Biochemist: The target is an archaeal SCP2 domain-containing protein.

Target sequence: MTEAKTPKEVFEKVLPNRFKPEKAEGIDVTVQINITGPNGGEWVVTIKDQKLEAREGTDPSPKLELKIAEADFVDLMNGEMSGEKAFITGKLKFKGDVGLALKLKEMGFL

Starting minibinder: SPREEDLAAVRESPTEAEARRAARRFVRRHLLPLSRADGDGSPWALESNIQYLVLTWRHWKAAQ

Predicted complex (target, then binder):
């Protein structure tokens, strides 16, 4: 399978391959990703020591929160929609440290 | 389109103050109605979106 069809498949298969550890030097952050829809959920992504880990759940104080519908998340992570397009069309919403949002883009994450 | 024109106004701003005003217009005109339709009416997300646009403007200007 060359593409993910659900958010869980994205976190398991796509995100590890998109992540650029060389762009994450000195980063120690927690990102909350809330995905709406029947196959969505609440996910916590931690980036530390140039490694990315994802788990289902919630963090009490994430540095950045993202909200997106499941179909849009899958499209974004499969490279079918850019993060900028997702933002300007209102599909990707975020709250918190917007400087981190820019860094996520540089890491290939968004 | 009106969305693209309002977005271009951010990038074409000569100063950060103008970019922030343009970013506020974009967010309030094009993102706020969609956020309310999704049931997410929290104003805190609007300020983050405005700040994100201003930061993208700063990076764009620095790259010119």
């Amino acid at each position: 399978m060359t593409e993910a069809k659900t958010p869980k498949e994205v976190f398991e298969k796509v995100l590890p391959n998109r992540f650029k550890p060389e762009k994450a030097e000195g980063i120690d952050v927690t990102v909350q990703i809330n995905i709406t829809g029947p196959n969505g959920g609440e996910w916590v992504v931690t980036i530390k020591d140039q490694k990315l880990e994802a788990r289902e759940g919630t963090d009490p104080s994430p540095k950045l929160e993202l909200k997106i519908a499941e179909a849009d998340f899958v499209d974004l992570m499969n490279g079918e929609m850019s993060g900028e397009k997702a933002f300007i069309t209102g599909k990707l919403k975020f709250k918190g440290d917007v400087g981190l949002a820019l860094k996520l883009k540089e890491m290939g994450f968004l | 389109s009106p969305r693209e024109e309002d977005l271009a106004a951010v990038r074409e701003s000569p100063t950060e103050a103008e970019a922030r005003r343009a970013a506020r217009r974009f967010v309030r005109r094009h993102l706020l109605p969609l956020s309310r339709a999704d049931g997410d009416g929290s104003p805190w997300a609007l300020e983050s979106n405005i700040q994100y646009l201003v930061l993208t403007w700063r990076h764009w200007k620095a790259a010119q």

Structural biologist: Every structure here is a prediction, and every binding outcome is inferred from those structures rather than measured.

Biochemist: Take R11K. In the binder's first helix, Arg11 forms a salt bridge with target Glu84. What does lysine do?

Structural biologist: Predicted binding is essentially unchanged, so the starting design remains the running best. Lys11 makes no lasting contact with the target, which suggests that this bridge contributes little.

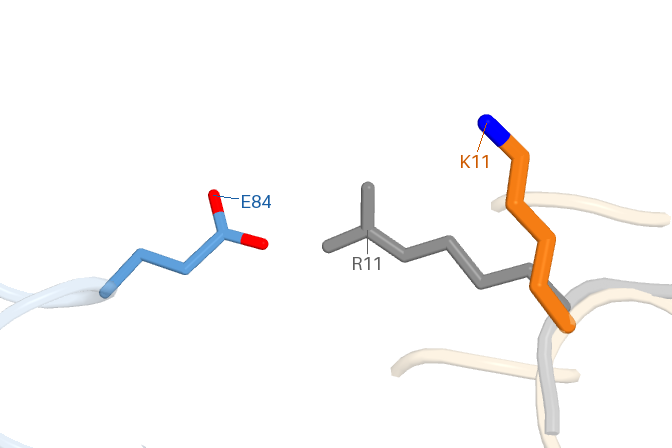
R11K beside target Glu84, with the old side chain in gray, the new one in orange and the target in blue. In every panel, a dashed line is a polar contact in that particular model; the text follows the consensus of the predictions, so the two can differ.

Biochemist: Binder Leu53, in the third helix, rests against target Phe87. What about L53Y?

Structural biologist: That is predicted to be very damaging. The binder has no reliable placement on the target, perhaps because tyrosine is too bulky or polar for the space beside Phe87.

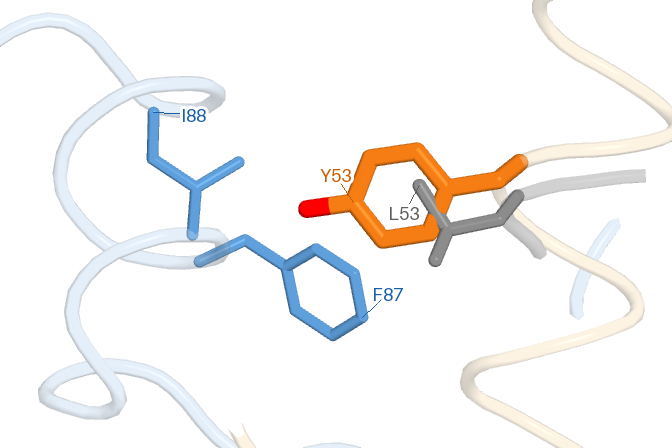
L53Y with target Phe87 and Ile88.

Biochemist: And L7F, where the first helix touches target Ile88?

Structural biologist: It is predicted to be tolerated, but is not kept. The binder's Phe7 reaches target Glu84 as well as Ile88, and its Arg3 gains target Thr89, with no evident benefit from the added contact.

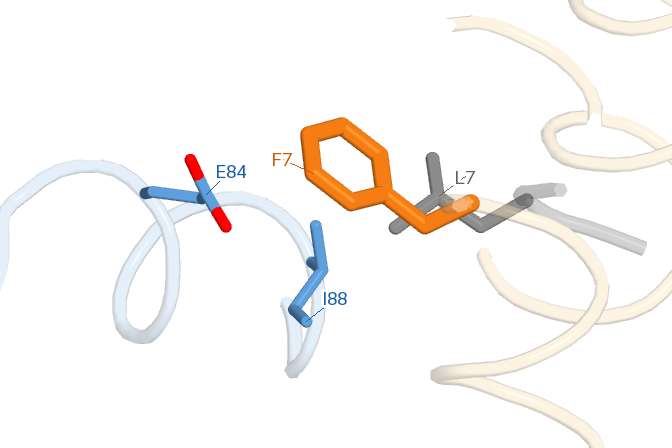
L7F with target Glu84 and Ile88.

Biochemist: Ser48, in the binder's third helix, lies against target Phe94. How does S48Q fare?

Structural biologist: It comes out about level with the running best. Gln48 meets target Lys95 and hydrogen-bonds to the backbone of Gly96, apparently an even trade.

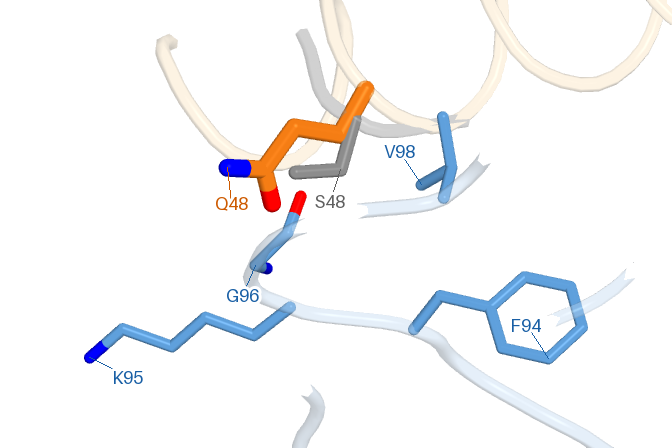
S48Q with target Phe94, Lys95, Gly96 and Val98.

Biochemist: What if the leucine facing target Phe87 becomes glutamate, L53E?

Structural biologist: Predicted binding is weaker, and the modelled arrangement becomes uncertain. Burying a carboxylate against a phenyl ring is probably costly. Together with the tyrosine result, this suggests a site suited to a moderately sized nonpolar residue.

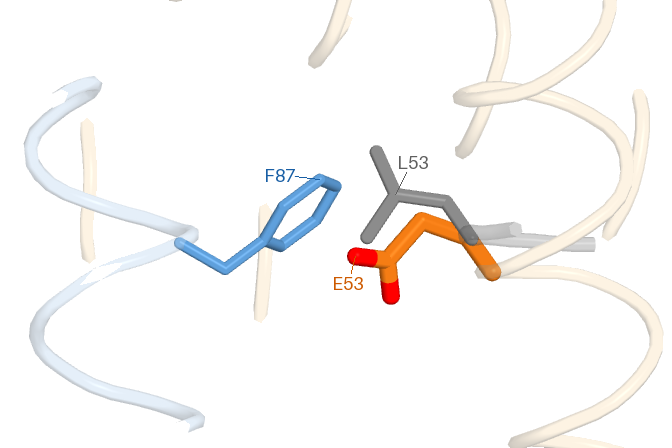
L53E with target Phe87.

Biochemist: In the second helix, binder Phe26 contacts target Ile88. What happens with F26R?

Structural biologist: The calculation strongly disfavors it, and no convincing complex emerges. A charged side chain is a poor partner for isoleucine, and the lost ring may also have supported the binder's own fold.

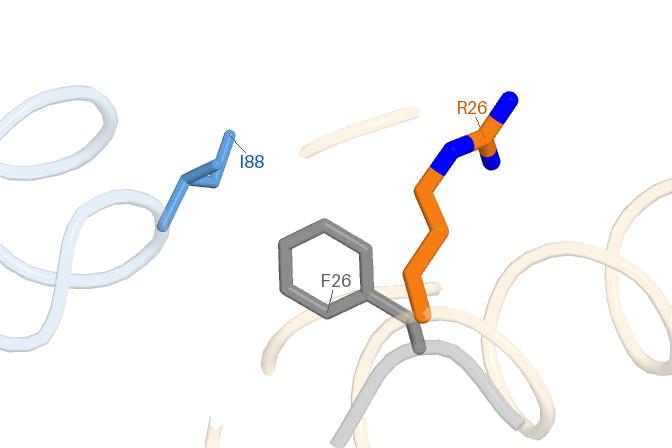
F26R with target Ile88.

Biochemist: Binder Ala45, in the third helix, only grazes target Phe94. What does A45I do?

Structural biologist: Predicted binding stays about the same. Ile45 leans on target Lys93, so there seems to be room for a larger side chain but little reward.

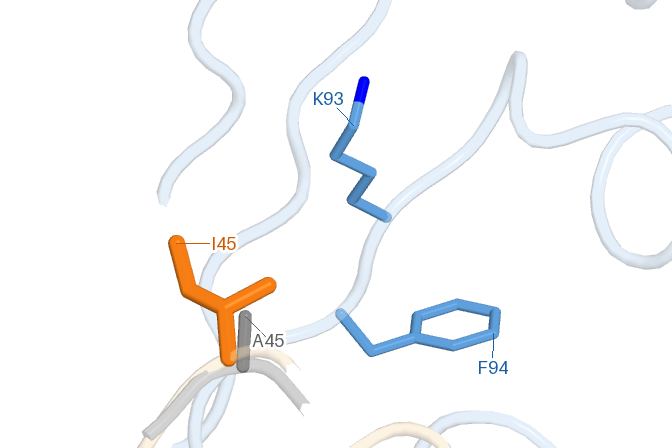
A45I with target Lys93 and Phe94.

Biochemist: Asp40, in a binder loop, forms a salt bridge with target Lys67. What about D40W?

Structural biologist: The variant roughly ties in silico and is not kept. Trp40 spreads across target Glu65, Leu66, Lys67, Lys93, Phe94 and Lys95, while binder Trp44 gains target Gly96. That broad contact may merely compensate for the lost charge pair.

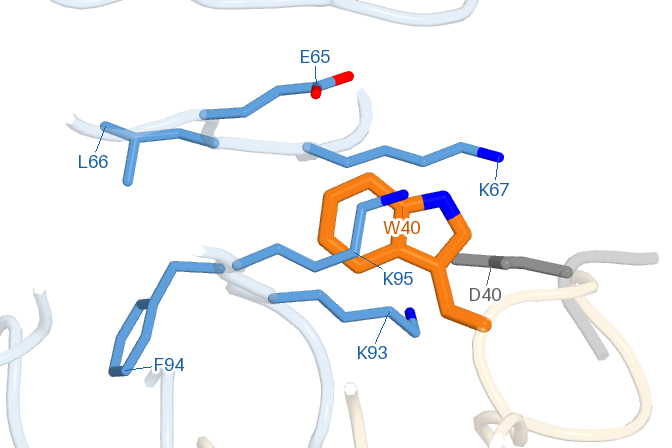
D40W with target Glu65 through Lys67 and Lys93 through Lys95.

Biochemist: Tyr52, in the binder's third helix, sits among target Phe87, Phe94, Val98, Ala101 and Leu102. How does Y52Q compare?

Structural biologist: It underperforms in silico, with no dependable bound arrangement. Glutamine probably cannot cover this hydrophobic patch as an aromatic ring does.

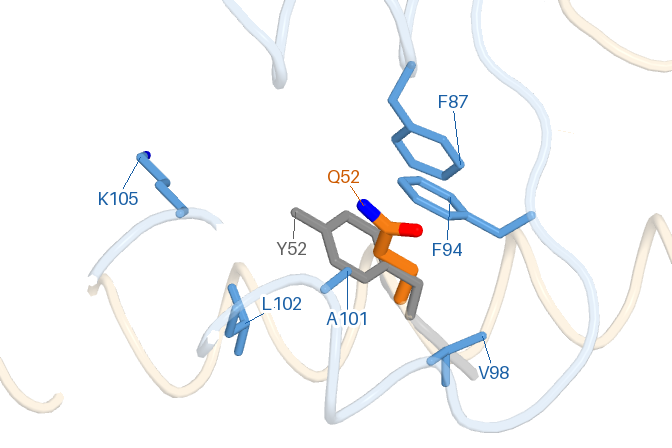
Y52Q with target Phe87, Phe94, Val98, Ala101, Leu102 and Lys105.

Biochemist: On the same helix, binder Asn49 touches target Phe87. And N49L?

Structural biologist: Predicted binding is sharply reduced, and the binder's position becomes unclear. Although leucine looks a natural neighbor for phenylalanine, the site may need asparagine's shape or its hydrogen-bonding amide.

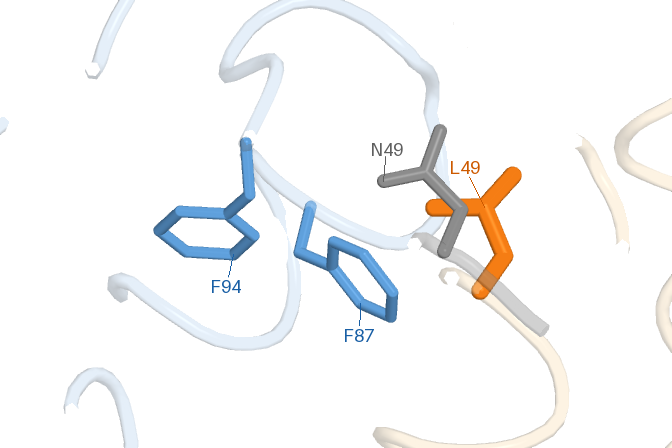
N49L with target Phe87 and Phe94.

Biochemist: Binder Trp44, early in the third helix, lies along target Lys95. What does W44E do?

Structural biologist: Predicted binding is improved, and this variant becomes the running best. Glu44 holds no consistent target contact in this model, so the contacts do not explain the gain. A negative charge may suit the target's nearby lysines.

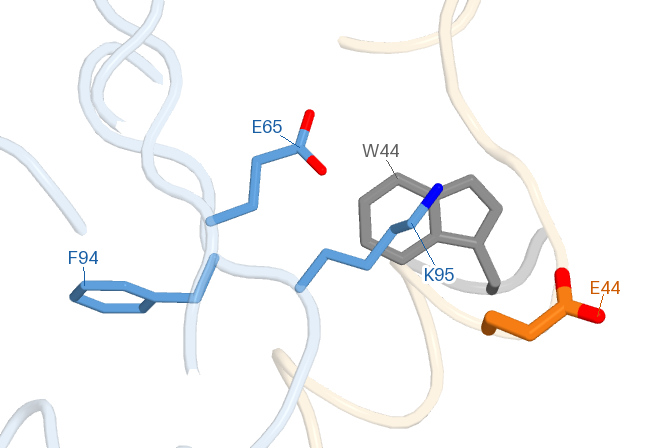
W44E with target Glu65, Phe94 and Lys95.

Biochemist: With W44E carried forward, what about T56L? Binder Thr56, also in the third helix, just brushes target Leu102.

Structural biologist: Predicted binding is much stronger, so T56L joins W44E in the running best. Leu56 settles against target Phe87, and binder Ser35 gains contact with target Lys93. Replacing a small polar residue with leucine likely extends the nonpolar enclosure around Phe87.

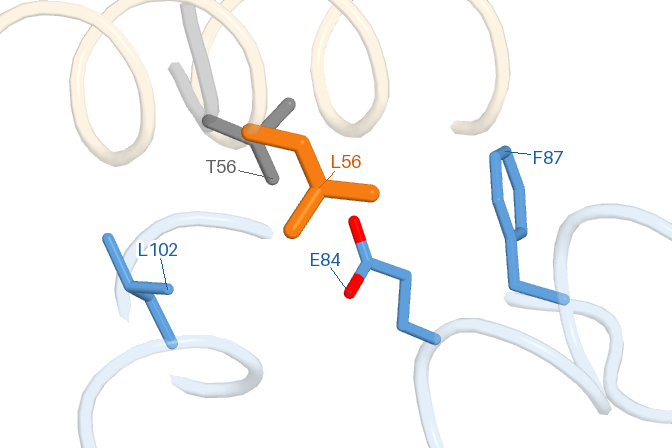
T56L with target Glu84, Phe87 and Leu102.

Biochemist: In that design, binder Tyr52 contacts target Phe87, Phe94, Val98 and Ala101. What is the effect of Y52F?

Structural biologist: It is disfavored by the calculation. Phe52 retains those neighbors and adds target Leu102, but binder Ser35 loses target Lys93, and binder Asn49 loses a hydrogen bond to the backbone of target Phe94. The tyrosine hydroxyl may help position the binder indirectly.

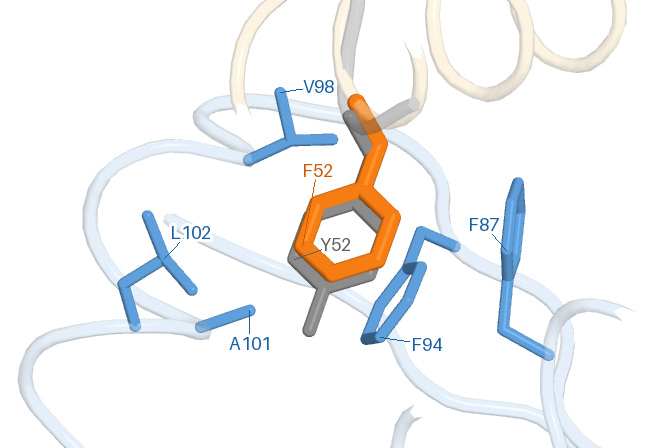
Y52F with target Phe87, Phe94, Val98, Ala101 and Leu102.

Biochemist: Back in the loop, binder Asp40 both rests on target Lys67 and pairs with its charge. How about D40H?

Structural biologist: The calculation shows no real preference, so aspartate stays. His40 contacts target Lys67 and Lys93, while binder Asp38 gains a backbone hydrogen bond to the former and packing against the latter. As with tryptophan, other contacts seem to substitute for the bridge.

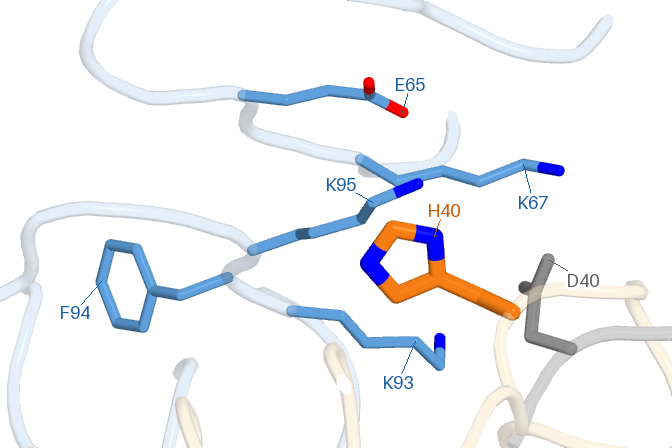
D40H with target Glu65, Lys67, Lys93, Phe94 and Lys95.

Biochemist: Binder Ser48 now touches target Lys95 and hydrogen-bonds to the backbone of Gly96. What does S48L give?

Structural biologist: Little changes in predicted binding, and serine stays. Leu48 contacts target Lys95 and Val98 without that bond. Binder Leu31 and His59 pick up target Ile88 and Leu102, respectively, but binder Ser35 and Asp40 lose their packing, and Asn49 its hydrogen bond. Gains and losses plausibly cancel.

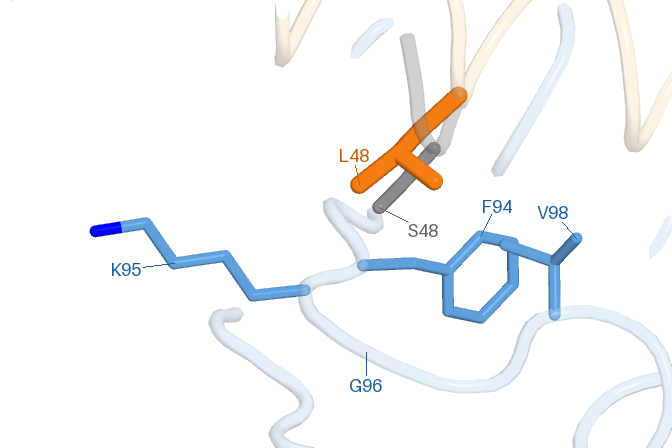
S48L with target Phe94, Lys95, Gly96 and Val98.

Biochemist: In the running best, binder Glu44 now lies against target Lys95. What about E44D?

Structural biologist: Predicted binding is reduced. Asp44 scarcely reaches Lys95, so charge alone seems insufficient. Glutamate's extra length may matter, as may its greater tendency to form a helix.

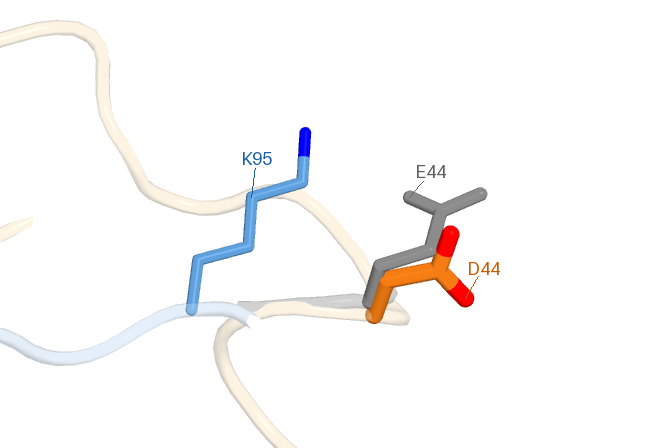
E44D with target Lys95.

Biochemist: And Y52I, replacing the ring that meets target Phe87, Phe94, Val98 and Ala101?

Structural biologist: It underperforms badly in silico. Ile52 keeps the phenylalanines and Val98 but loses Ala101, and binder Ser35 parts from target Lys93. A shorter, branched side chain probably fills the patch poorly, despite being hydrophobic.

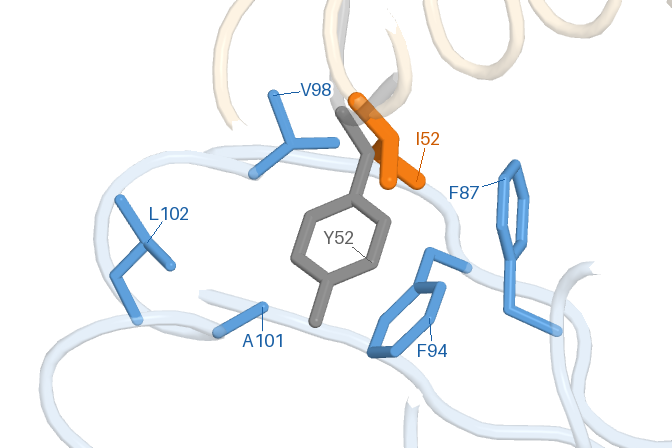
Y52I with target Phe87, Phe94, Val98, Ala101 and Leu102.

Biochemist: Binder His59, late in the third helix, makes only glancing contact with target Lys105. How does H59E fare?

Structural biologist: It is predicted to be advantageous and is kept. Glu59 forms a salt bridge with Lys105, and turning a marginal contact into a charge pair is the likely reason.

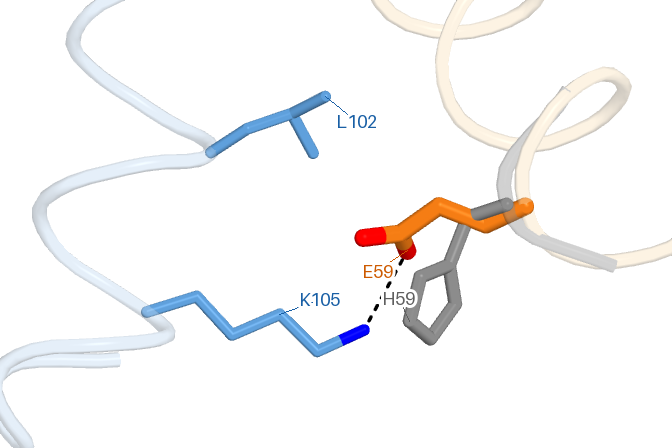
H59E with target Leu102 and Lys105.

Biochemist: Which design is best overall?

Structural biologist: The one carrying the mutations W44E, T56L and H59E. Its predicted binding is much stronger than the starting design's, and its interface is modelled with confidence.

Final sequence: SPREEDLAAVRESPTEAEARRAARRFVRRHLLPLSRADGDGSPEALESNIQYLVLLWREWKAAQ

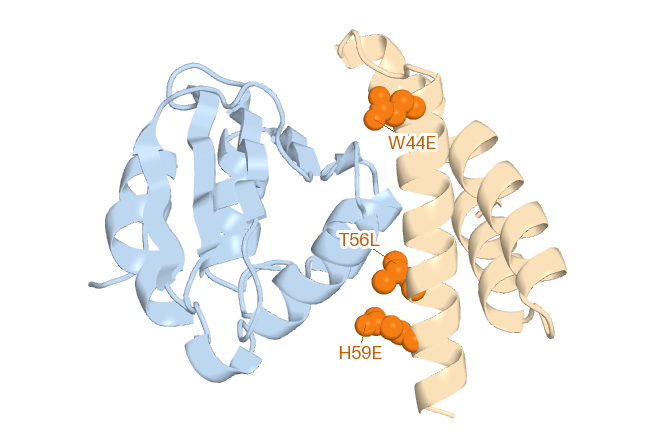
The whole final complex, with the target in pale blue, the binder in pale orange and side chains that differ from the start as orange spheres.

Biochemist: So what does this target want from a binder?

Structural biologist: The predictions favor a closely fitted nonpolar center. The binder's third helix surrounds target Phe87 with Asn49, Tyr52, Leu53 and Leu56, while its Phe26 and Leu7 cover target Ile88. Leucine suits binder positions 53 and 56. Position 52 prefers tyrosine, apparently for both ring and hydroxyl, and position 49 prefers asparagine, which hydrogen-bonds to the backbone of target Phe94.

Around that center, the predictions favor glutamate at binder positions 44 and 59, near target Lys95 and Lys105. Binder positions 7, 11, 40, 45 and 48 accept the replacements tried without clear gain, even when contacts are added. The calculations argue against arginine at 26, glutamate or tyrosine at 53, leucine at 49, the shorter aspartate at 44, and trading the tyrosine at 52 for glutamine, isoleucine or even phenylalanine.